Biochemist: The target is a Bacillota Na+-translocating membrane potential-generating system MpsC domain-containing protein, possibly just one domain of it.

Target sequence: MSEADFEYQEKIRRLAVKIVKHYRGKGPENVKVKLDNESQITIEIKGILSSLSEILLKEGAADLVTEYWKVLKPYLERGFMEEMIETVGCRFSYSWRLCDLNHEGRSVIIQLNKSV

Starting minibinder: MEKVDLEKVPLSDILIGDDYAFAVFRFDGQLQAPVLRSKESRDRAIEILQRYGAEVLYLSENAQ

The predicted pose of the binder on its target:
């Protein structure tokens, strides 16, 4: 992997951390960025849930966590689009997938596909 | 009761402009505001979270 590719990945990773911290109040546990190919980037964010949400899950209130995530998700998506477009350098489509709330490493997978 | 500056709460734009039930908590040295769709859901969250030491600083007035 080239030095330029590493710096590009790190710029995307830092921006993702900033976006999550801005919208949920605390940075994520981990962000991994993969430059899959010329048109596709995968971002995995672990530790997306706040400490309060983790307590709610522990106490069996996953319904409340899901309810909050549904409110939070569109704001994260909007902030992500608005902040990331300049760094990516073009318009893109994306998909967001929240991994199973019952497994450790509760995470979001974001797949960016650059548009033409 | 401590006054809360809602503009300093994460997601303040959501809290001001939407019809959601929320409470602002101080927990682990940070302000956090889980946003829920009903006062019933918010009150369930408060009961649980207070047992873990979350301090309620503010309750929304505009919940459905």
């Amino acid at each position: 992997m080239s030095e330029a590719d590493f710096e590009y990945q790190e710029k995307i990773r830092r921006l993702a951390v900033k976006i999550v911290k801005h919208y949920r109040g605390k940075g994520p546990e981990n962000v991994k960025v993969k430059l899959d190919n010329e048109s596709q980037i995968t971002i995995e964010i672990k530790g997306i849930l706040s400490s309060l949400s983790e307590i709610l899950l522990k106490e069996g209130a996953a319904d409340l966590v899901t309810e909050y995530w549904k409110v939070l998700k569109p704001y994260l998506e909007r902030g992500f689009m608005e902040e990331m477009i300049e760094t990516v350098g073009c318009r893109f489509s994306y998909s967001w997938r929240l991994c199973d709330l019952n497994h450790e490493g509760r995470s979001v997978i974001i797949q960016l596909n650059k548009s033409v | 009761m401590e006054k809360v500056d809602l503009e300093k709460v994460p997601l303040s734009d959501i809290l001001i402009g939407d019809d959601y039930a929320f409470a602002v908590f101080r927990f682990d040295g940070q302000l956090q505001a889980p946003v829920l769709r009903s006062k019933e859901s918010r009150d369930r969250a408060i009961e649980i979270l207070q047992r873990y030491g979350a301090e309620v600083l503010y309750l929304s007035e505009n919940a459905q």

Structural biologist: Every structure here, and every gain, loss or tie, is a computational estimate rather than a measurement.

Biochemist: The first binder variant is L11G+A45I. Leu11, in a loop, rests on target Tyr23 and Leu72, while Ala45, in the second helix, grazes target Leu56 and Leu64. What happens?

Structural biologist: The pair is predicted to impair binding. Ile45 packs against both those leucines, but Gly11 has no stable contact and the binder shifts. A lost hydrophobic anchor or crowding at 45 could be responsible. The starting design remains our template.

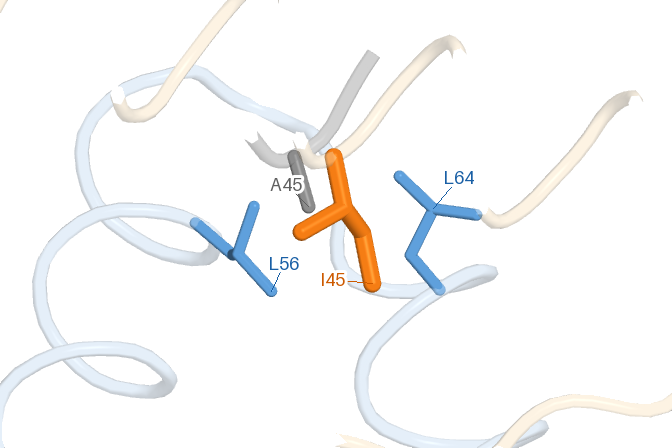
Binder mutation A45I beside target Leu56 and Leu64, with the old side chain gray, the new one orange and target residues blue. Each close-up shows one of several predicted models, with close polar atoms joined by dashes; the text goes by what most predictions agree on, which may be fewer bonds.

Biochemist: What about A33G+L49R? Ala33, in the second strand, skims target Tyr68; Leu49, in the second helix, sits against target Leu52, Ile55 and Leu56.

Structural biologist: Computed binding goes down. Gly33 still only skims the tyrosine. Arg49 hydrogen-bonds to the backbone of target Leu52 but loses Ile55. A charge probably suits this greasy patch poorly, though glycine may also loosen the strand.

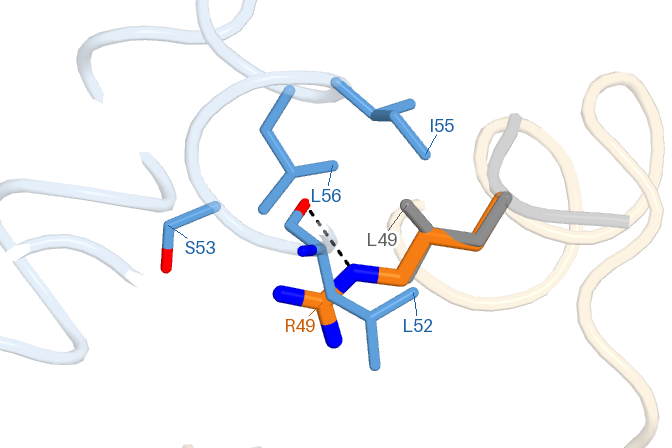
L49R with target Leu52, Ile55 and Leu56.

Biochemist: Next is Q30E+V35I, both in the second strand. Gln30 brushes target Gly25 and Lys26, and Val35 lies on target Tyr68 and Val71.

Structural biologist: Predicted binding is essentially unchanged. Glu30 leans on target Lys26, and Ile35 keeps valine's partners, as one might expect of a similarly branched side chain. Neither is kept.

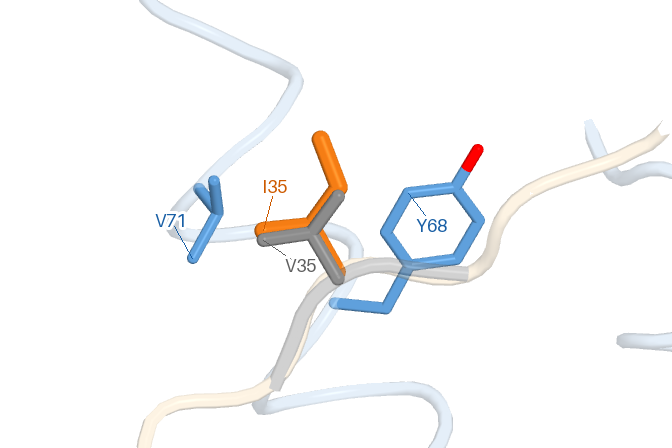
V35I with target Tyr68 and Val71.

Biochemist: And V35A+S41V? That changes the same valine, plus a second-helix serine that hydrogen-bonds to target Glu67.

Structural biologist: The modelled interface deteriorates sharply, and the binder cannot be placed reliably. Alanine offers less hydrophobic surface and valine has no hydroxyl to bond with, so either loss could matter.

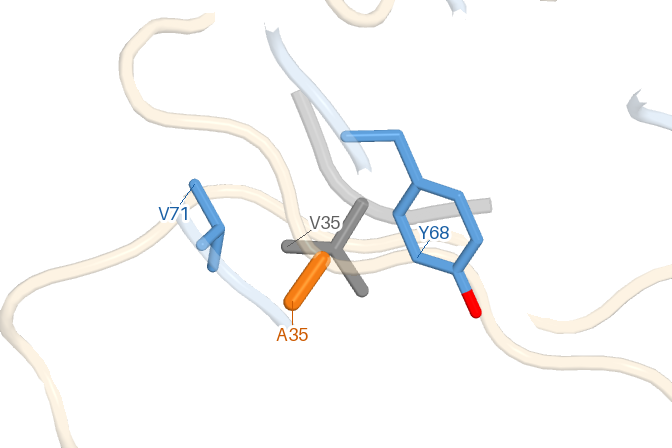
V35A with target Tyr68 and Val71.

Biochemist: V35M+Y52L pairs that valine with binder Tyr52, which lies along target Ile55, Lys58 and Glu59 and hydrogen-bonds to the glutamate.

Structural biologist: This is predicted to diminish binding greatly. With no trustworthy arrangement of the complex, contacts cannot explain why. Flexible methionine may replace a branched strand residue poorly, or leucine may be unsuitable at 52.

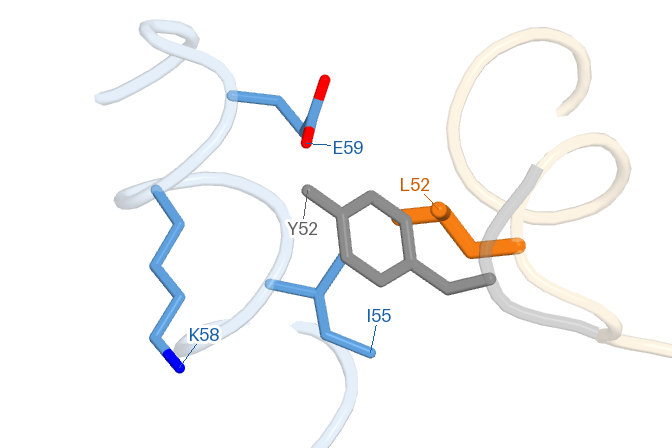
Y52L with target Ile55, Lys58 and Glu59.

Biochemist: How does D18M+F27Y fare? Asp18, in a loop, hydrogen-bonds to target Tyr75. Phe27, in the first strand, covers target Ser51, Leu52 and Ile55.

Structural biologist: Computed binding holds level, so the template stands. Tyr27 preserves the ring and its contacts. Met18 finds no lasting partner, suggesting that aspartate's hydrogen bond is dispensable.

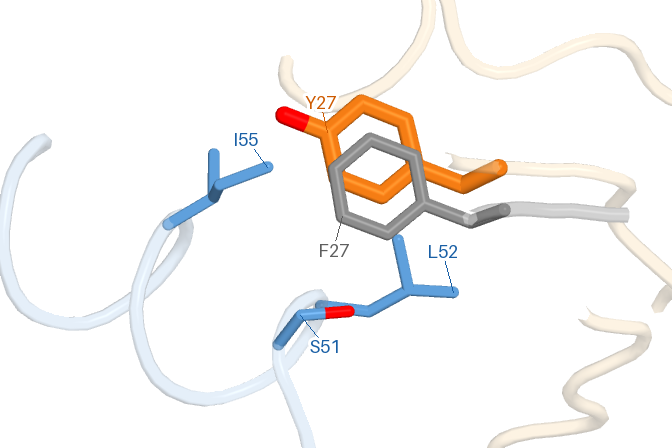
F27Y with target Ser51, Leu52 and Ile55.

Biochemist: Now P10K+Y20L+I48M. The loop residues Pro10 and Tyr20 touch the target at Arg24 and Gly25, and at Val71, respectively. Helical Ile48 meets target Leu56 and Glu59.

Structural biologist: Together they are predicted to impair binding. Met48 additionally reaches target Ala61, but Lys10 disengages, Leu20 hardly reaches Val71, and binder Leu11 loses target Leu72. Looser loop packing plausibly outweighs the gain.

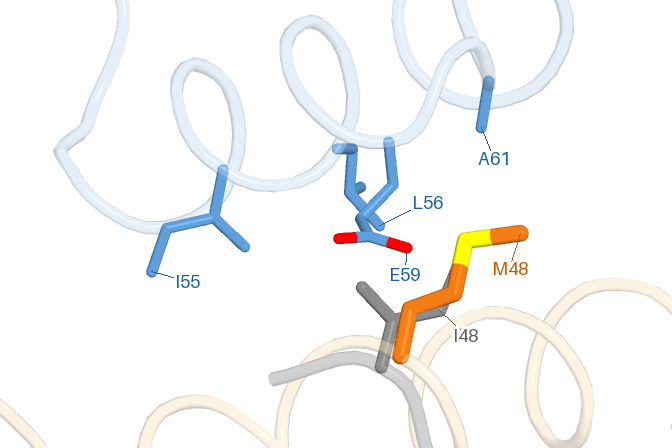
I48M with target Leu56, Glu59 and Ala61.

Biochemist: What of Q30R+P34I? Gln30 makes only that glancing contact, while Pro34, in the same strand, sits against target Leu52 and Tyr68.

Structural biologist: The modelled interface improves, making this the template. Arg30 hydrogen-bonds to the backbone of target Arg24, despite lying near the like-charged Lys26. Ile34 retains proline's partners, and binder Ala33 gains a backbone hydrogen bond to target Tyr68. Isoleucine may favor a better strand shape, although the mutations are not separated here.

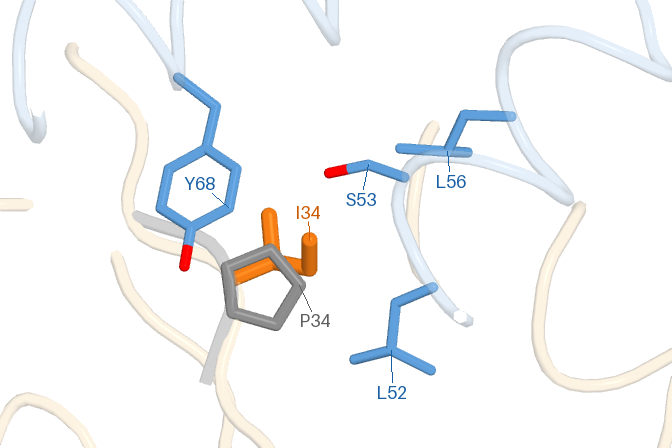
P34I with target Leu52 and Tyr68.

Biochemist: R30Q+R37S takes away that new arginine and replaces Arg37, a loop residue that packs against target Glu67 and bonds to it through the backbone.

Structural biologist: Predicted binding stays about the same, and we keep the template. Gln30 loses steady contact, while Ser37 adds a hydrogen bond to target Glu67. Unless these effects cancel, the earlier gain probably owes more to Ile34 than to Arg30.

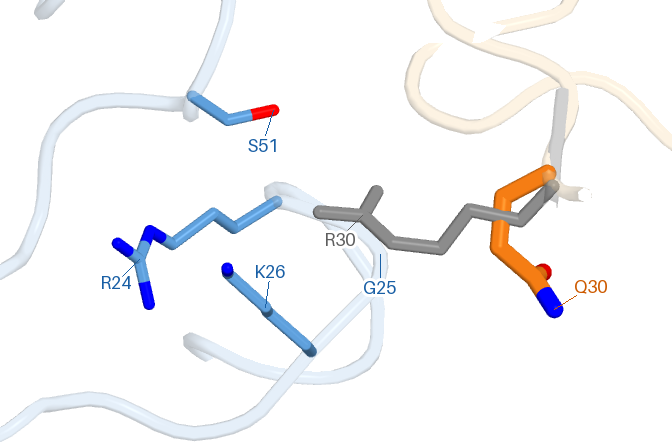
R30Q with target Arg24, Gly25 and Lys26.

Biochemist: Then L11Y+R51Y. Leu11 now touches target Tyr23, Tyr68 and Leu72, and Arg51, in the second helix, forms a salt bridge with target Glu59.

Structural biologist: The predicted effect is neutral, so neither is adopted. Tyr11 packs against target Tyr23, Leu72 and Leu76 and hydrogen-bonds to the Tyr23 backbone. Tyr51 makes no regular contact. Either the salt bridge matters little or the ring at 11 compensates.

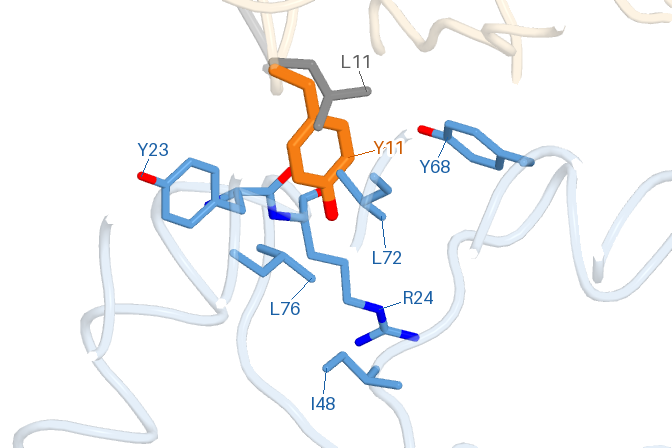
L11Y with target Tyr23, Leu72 and Leu76.

Biochemist: Y20W+L49I alters the ring on target Val71 and the leucine on target Leu52, Ile55 and Leu56. The result?

Structural biologist: Computed binding scarcely moves. Trp20 still covers Val71, and Ile49 holds both target leucines while giving up Ile55. Retaining hydrophobic bulk seems sufficient, but the template stays.

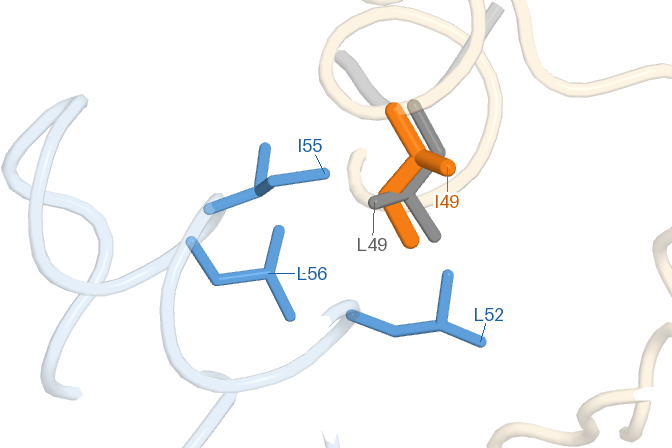
L49I with target Leu52, Ile55 and Leu56.

Biochemist: And I14V+Y20F? Ile14, in the first helix, rests on target Tyr75, and Tyr20 on target Val71.

Structural biologist: The modelled interface is comparable, leaving the template as it is. Both replacements keep those partners, so isoleucine's extra carbon and tyrosine's hydroxyl look unnecessary.

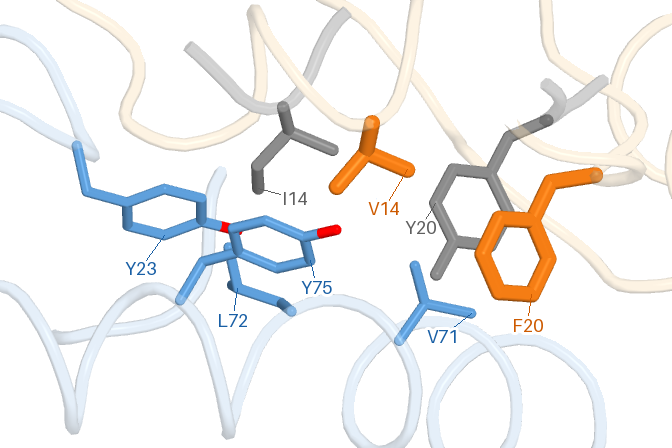
I14V and Y20F with target Val71 and Tyr75.

Biochemist: Consider A33P+V35I+Y52S. Ala33 has its backbone bond to target Tyr68, Val35 touches target Tyr68 and Val71, and Tyr52 meets target Ile55 and hydrogen-bonds to Glu59.

Structural biologist: The combination is predicted to boost binding and becomes the template. Pro33 and Ile35 preserve the old contacts, while Ser52 touches only target Ile55, so tyrosine's hydrogen bond is evidently not required. No added contact explains the gain. Proline may hold the strand in a useful shape, but the credit cannot be divided.

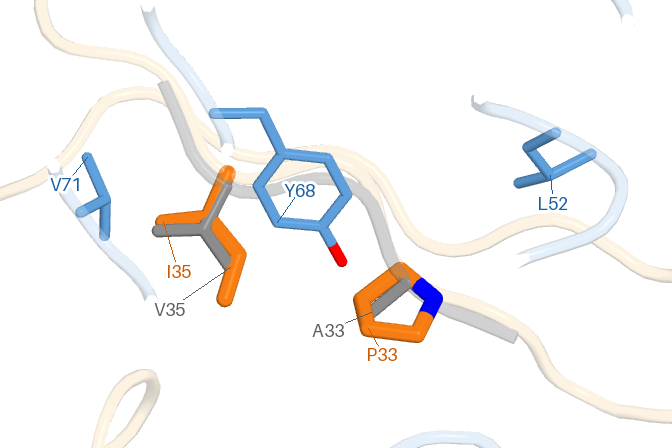
V35I and A33P with target Leu52, Tyr68 and Val71.

Biochemist: What about I14V+A45F? Ile14 is on target Tyr75, and Ala45 now nestles against target Leu56.

Structural biologist: Computed binding goes down steeply. Val14 keeps its contact and Phe45 reaches target Leu52 and Leu56, but binder Leu49 loses Leu56. Since I14V was tolerated earlier, the ring is the likelier cause, probably crowding the helix. That would also fit the A45I variant.

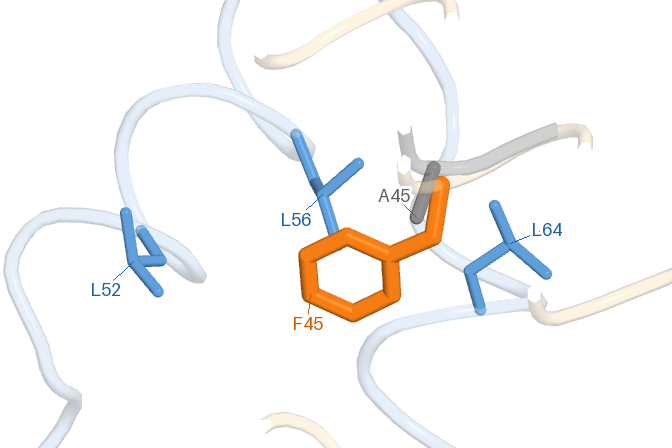
A45F with target Leu52, Leu56 and Leu64.

Biochemist: I14E+L36I changes that isoleucine on target Tyr75 again, along with Leu36, a second-strand residue against target Glu67 and Tyr68.

Structural biologist: The modelled interface deteriorates. Both retain their partners, and Glu14 adds a backbone hydrogen bond with target Tyr75. However, binder Arg37 loses its backbone bond to target Glu67, and binder Asp18 its bond to Tyr75. Branching near the backbone at 36 may disturb the next residue, or the charge at 14 may be unwelcome.

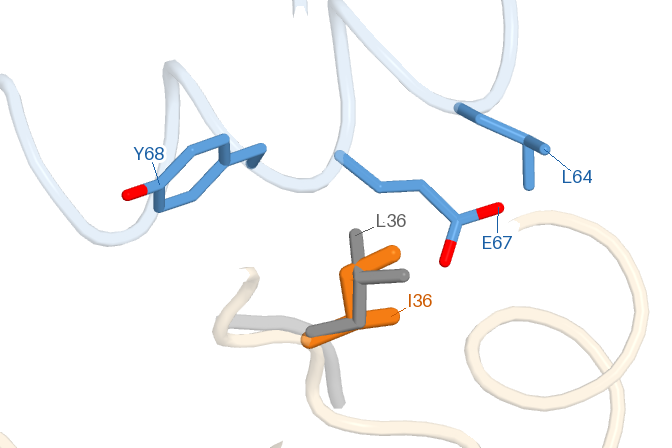
L36I with target Leu64, Glu67 and Tyr68.

Biochemist: Next, F25G+S52L. Phe25, in the first strand, presses on target Leu52, and Ser52 touches target Ile55.

Structural biologist: This is predicted to impair binding severely. Gly25 makes no steady contact, the new leucine meets target Glu59 instead of Ile55, and binder Ile34 loses target Tyr68. Removing the ring probably leaves a cavity, though leucine at binder position 52 also featured in an earlier large decline.

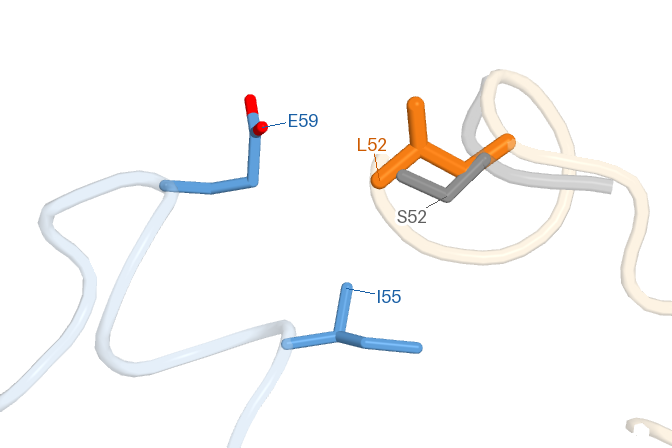
S52L with target Ile55 and Glu59.

Biochemist: And F25Y+L49V? Both original residues touch target Leu52, with Leu49 also spanning Ile55 and Leu56.

Structural biologist: Computed binding goes down. Tyr25 keeps its contact, but Val49 reaches only target Ile55, and binder Phe27 comes away from target Ser51 and Leu52. Valine seems too small where isoleucine sufficed, although the added hydroxyl at 25 could contribute.

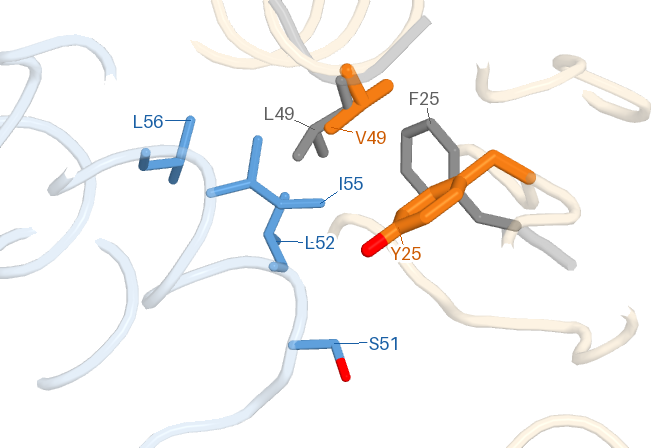
L49V and F25Y with target Ser51, Leu52, Ile55 and Leu56.

Biochemist: D18G+R37T changes two loop residues: Asp18, hydrogen-bonded to target Tyr75, and Arg37, with its packing and backbone bond to target Glu67.

Structural biologist: The pair is predicted to improve binding and is carried forward. Thr37 keeps those interactions and adds a hydrogen bond to Glu67. Gly18 has no stable contact, but binder Leu11 and Asp13 now pack against target Tyr75, perhaps because glycine lets the loop resettle. Ser37 made a similar bond without an overall gain, so that bond alone may not explain it.

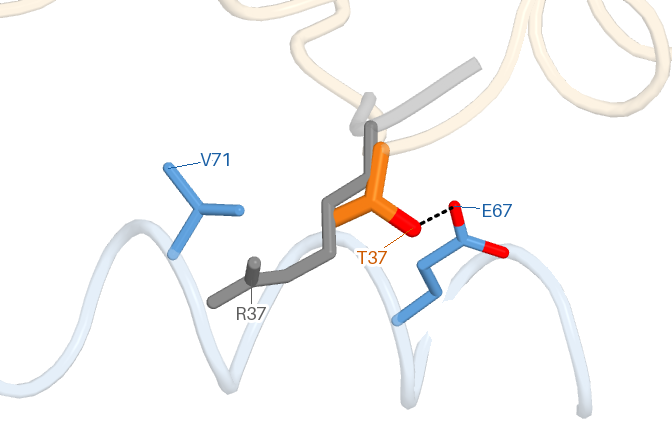
R37T with target Glu67 and Val71.

Biochemist: What does I14A+L36V do? Ile14 lies on target Tyr75, and Leu36 in this template spans target Leu64, Glu67 and Tyr68.

Structural biologist: It is predicted to diminish binding, and the template stays. Ala14 still touches Tyr75, but Val36 retains only Glu67. Lost hydrophobic packing at 36 is a likely reason, possibly compounded by the smaller residue at 14.

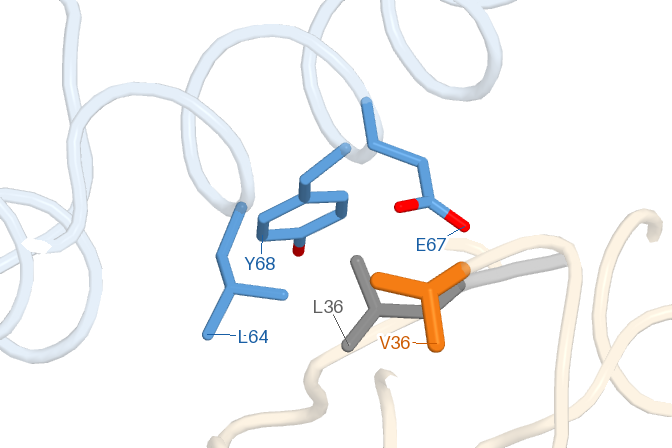
L36V with target Leu64, Glu67 and Tyr68.

Biochemist: Which design is best overall?

Structural biologist: The one carrying D18G+Q30R+A33P+P34I+V35I+R37T+Y52S. Its predicted binding is far better than that of the starting design, and its interface is modelled with confidence.

Final sequence: MEKVDLEKVPLSDILIGGDYAFAVFRFDGRLQPIILTSKESRDRAIEILQRSGAEVLYLSENAQ

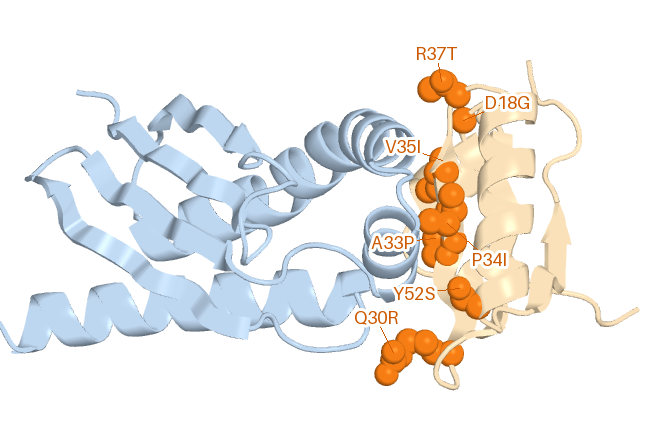
The final complex, with the target pale blue, the binder pale orange and side chains that differ from the start as orange spheres.

Biochemist: So what does this target want from a binder?

Structural biologist: The predictions favor close hydrophobic packing on its helices. Target Leu52, Ile55 and Leu56 are covered by binder rings at 25 and 27, isoleucine at 48, and leucine or isoleucine at 49, with small alanine at 45. Around target Tyr68 and Val71, they favor a strand with Pro33, Ile34, isoleucine or valine at 35, and Leu36, plus an aromatic residue at 20. Target Tyr23, Leu72 and Tyr75 suit leucine or tyrosine at binder position 11 and isoleucine or valine at 14.

Among polar contacts, the best model has binder Thr37 and Ser41 bonding to target Glu67, binder Gln32 to target Ser51, and binder Arg44 pairing with target Asp63. The original hydrogen bonds from binder positions 18 and 52 appear expendable, with glycine and serine serving there.

The predictions argue against bulk at 45, arginine or valine at 49, glycine at 11 or 25, alanine or methionine at 35, isoleucine or valine at 36, and leucine at 52. Because these mutations all came in combinations, each individual preference remains an inference.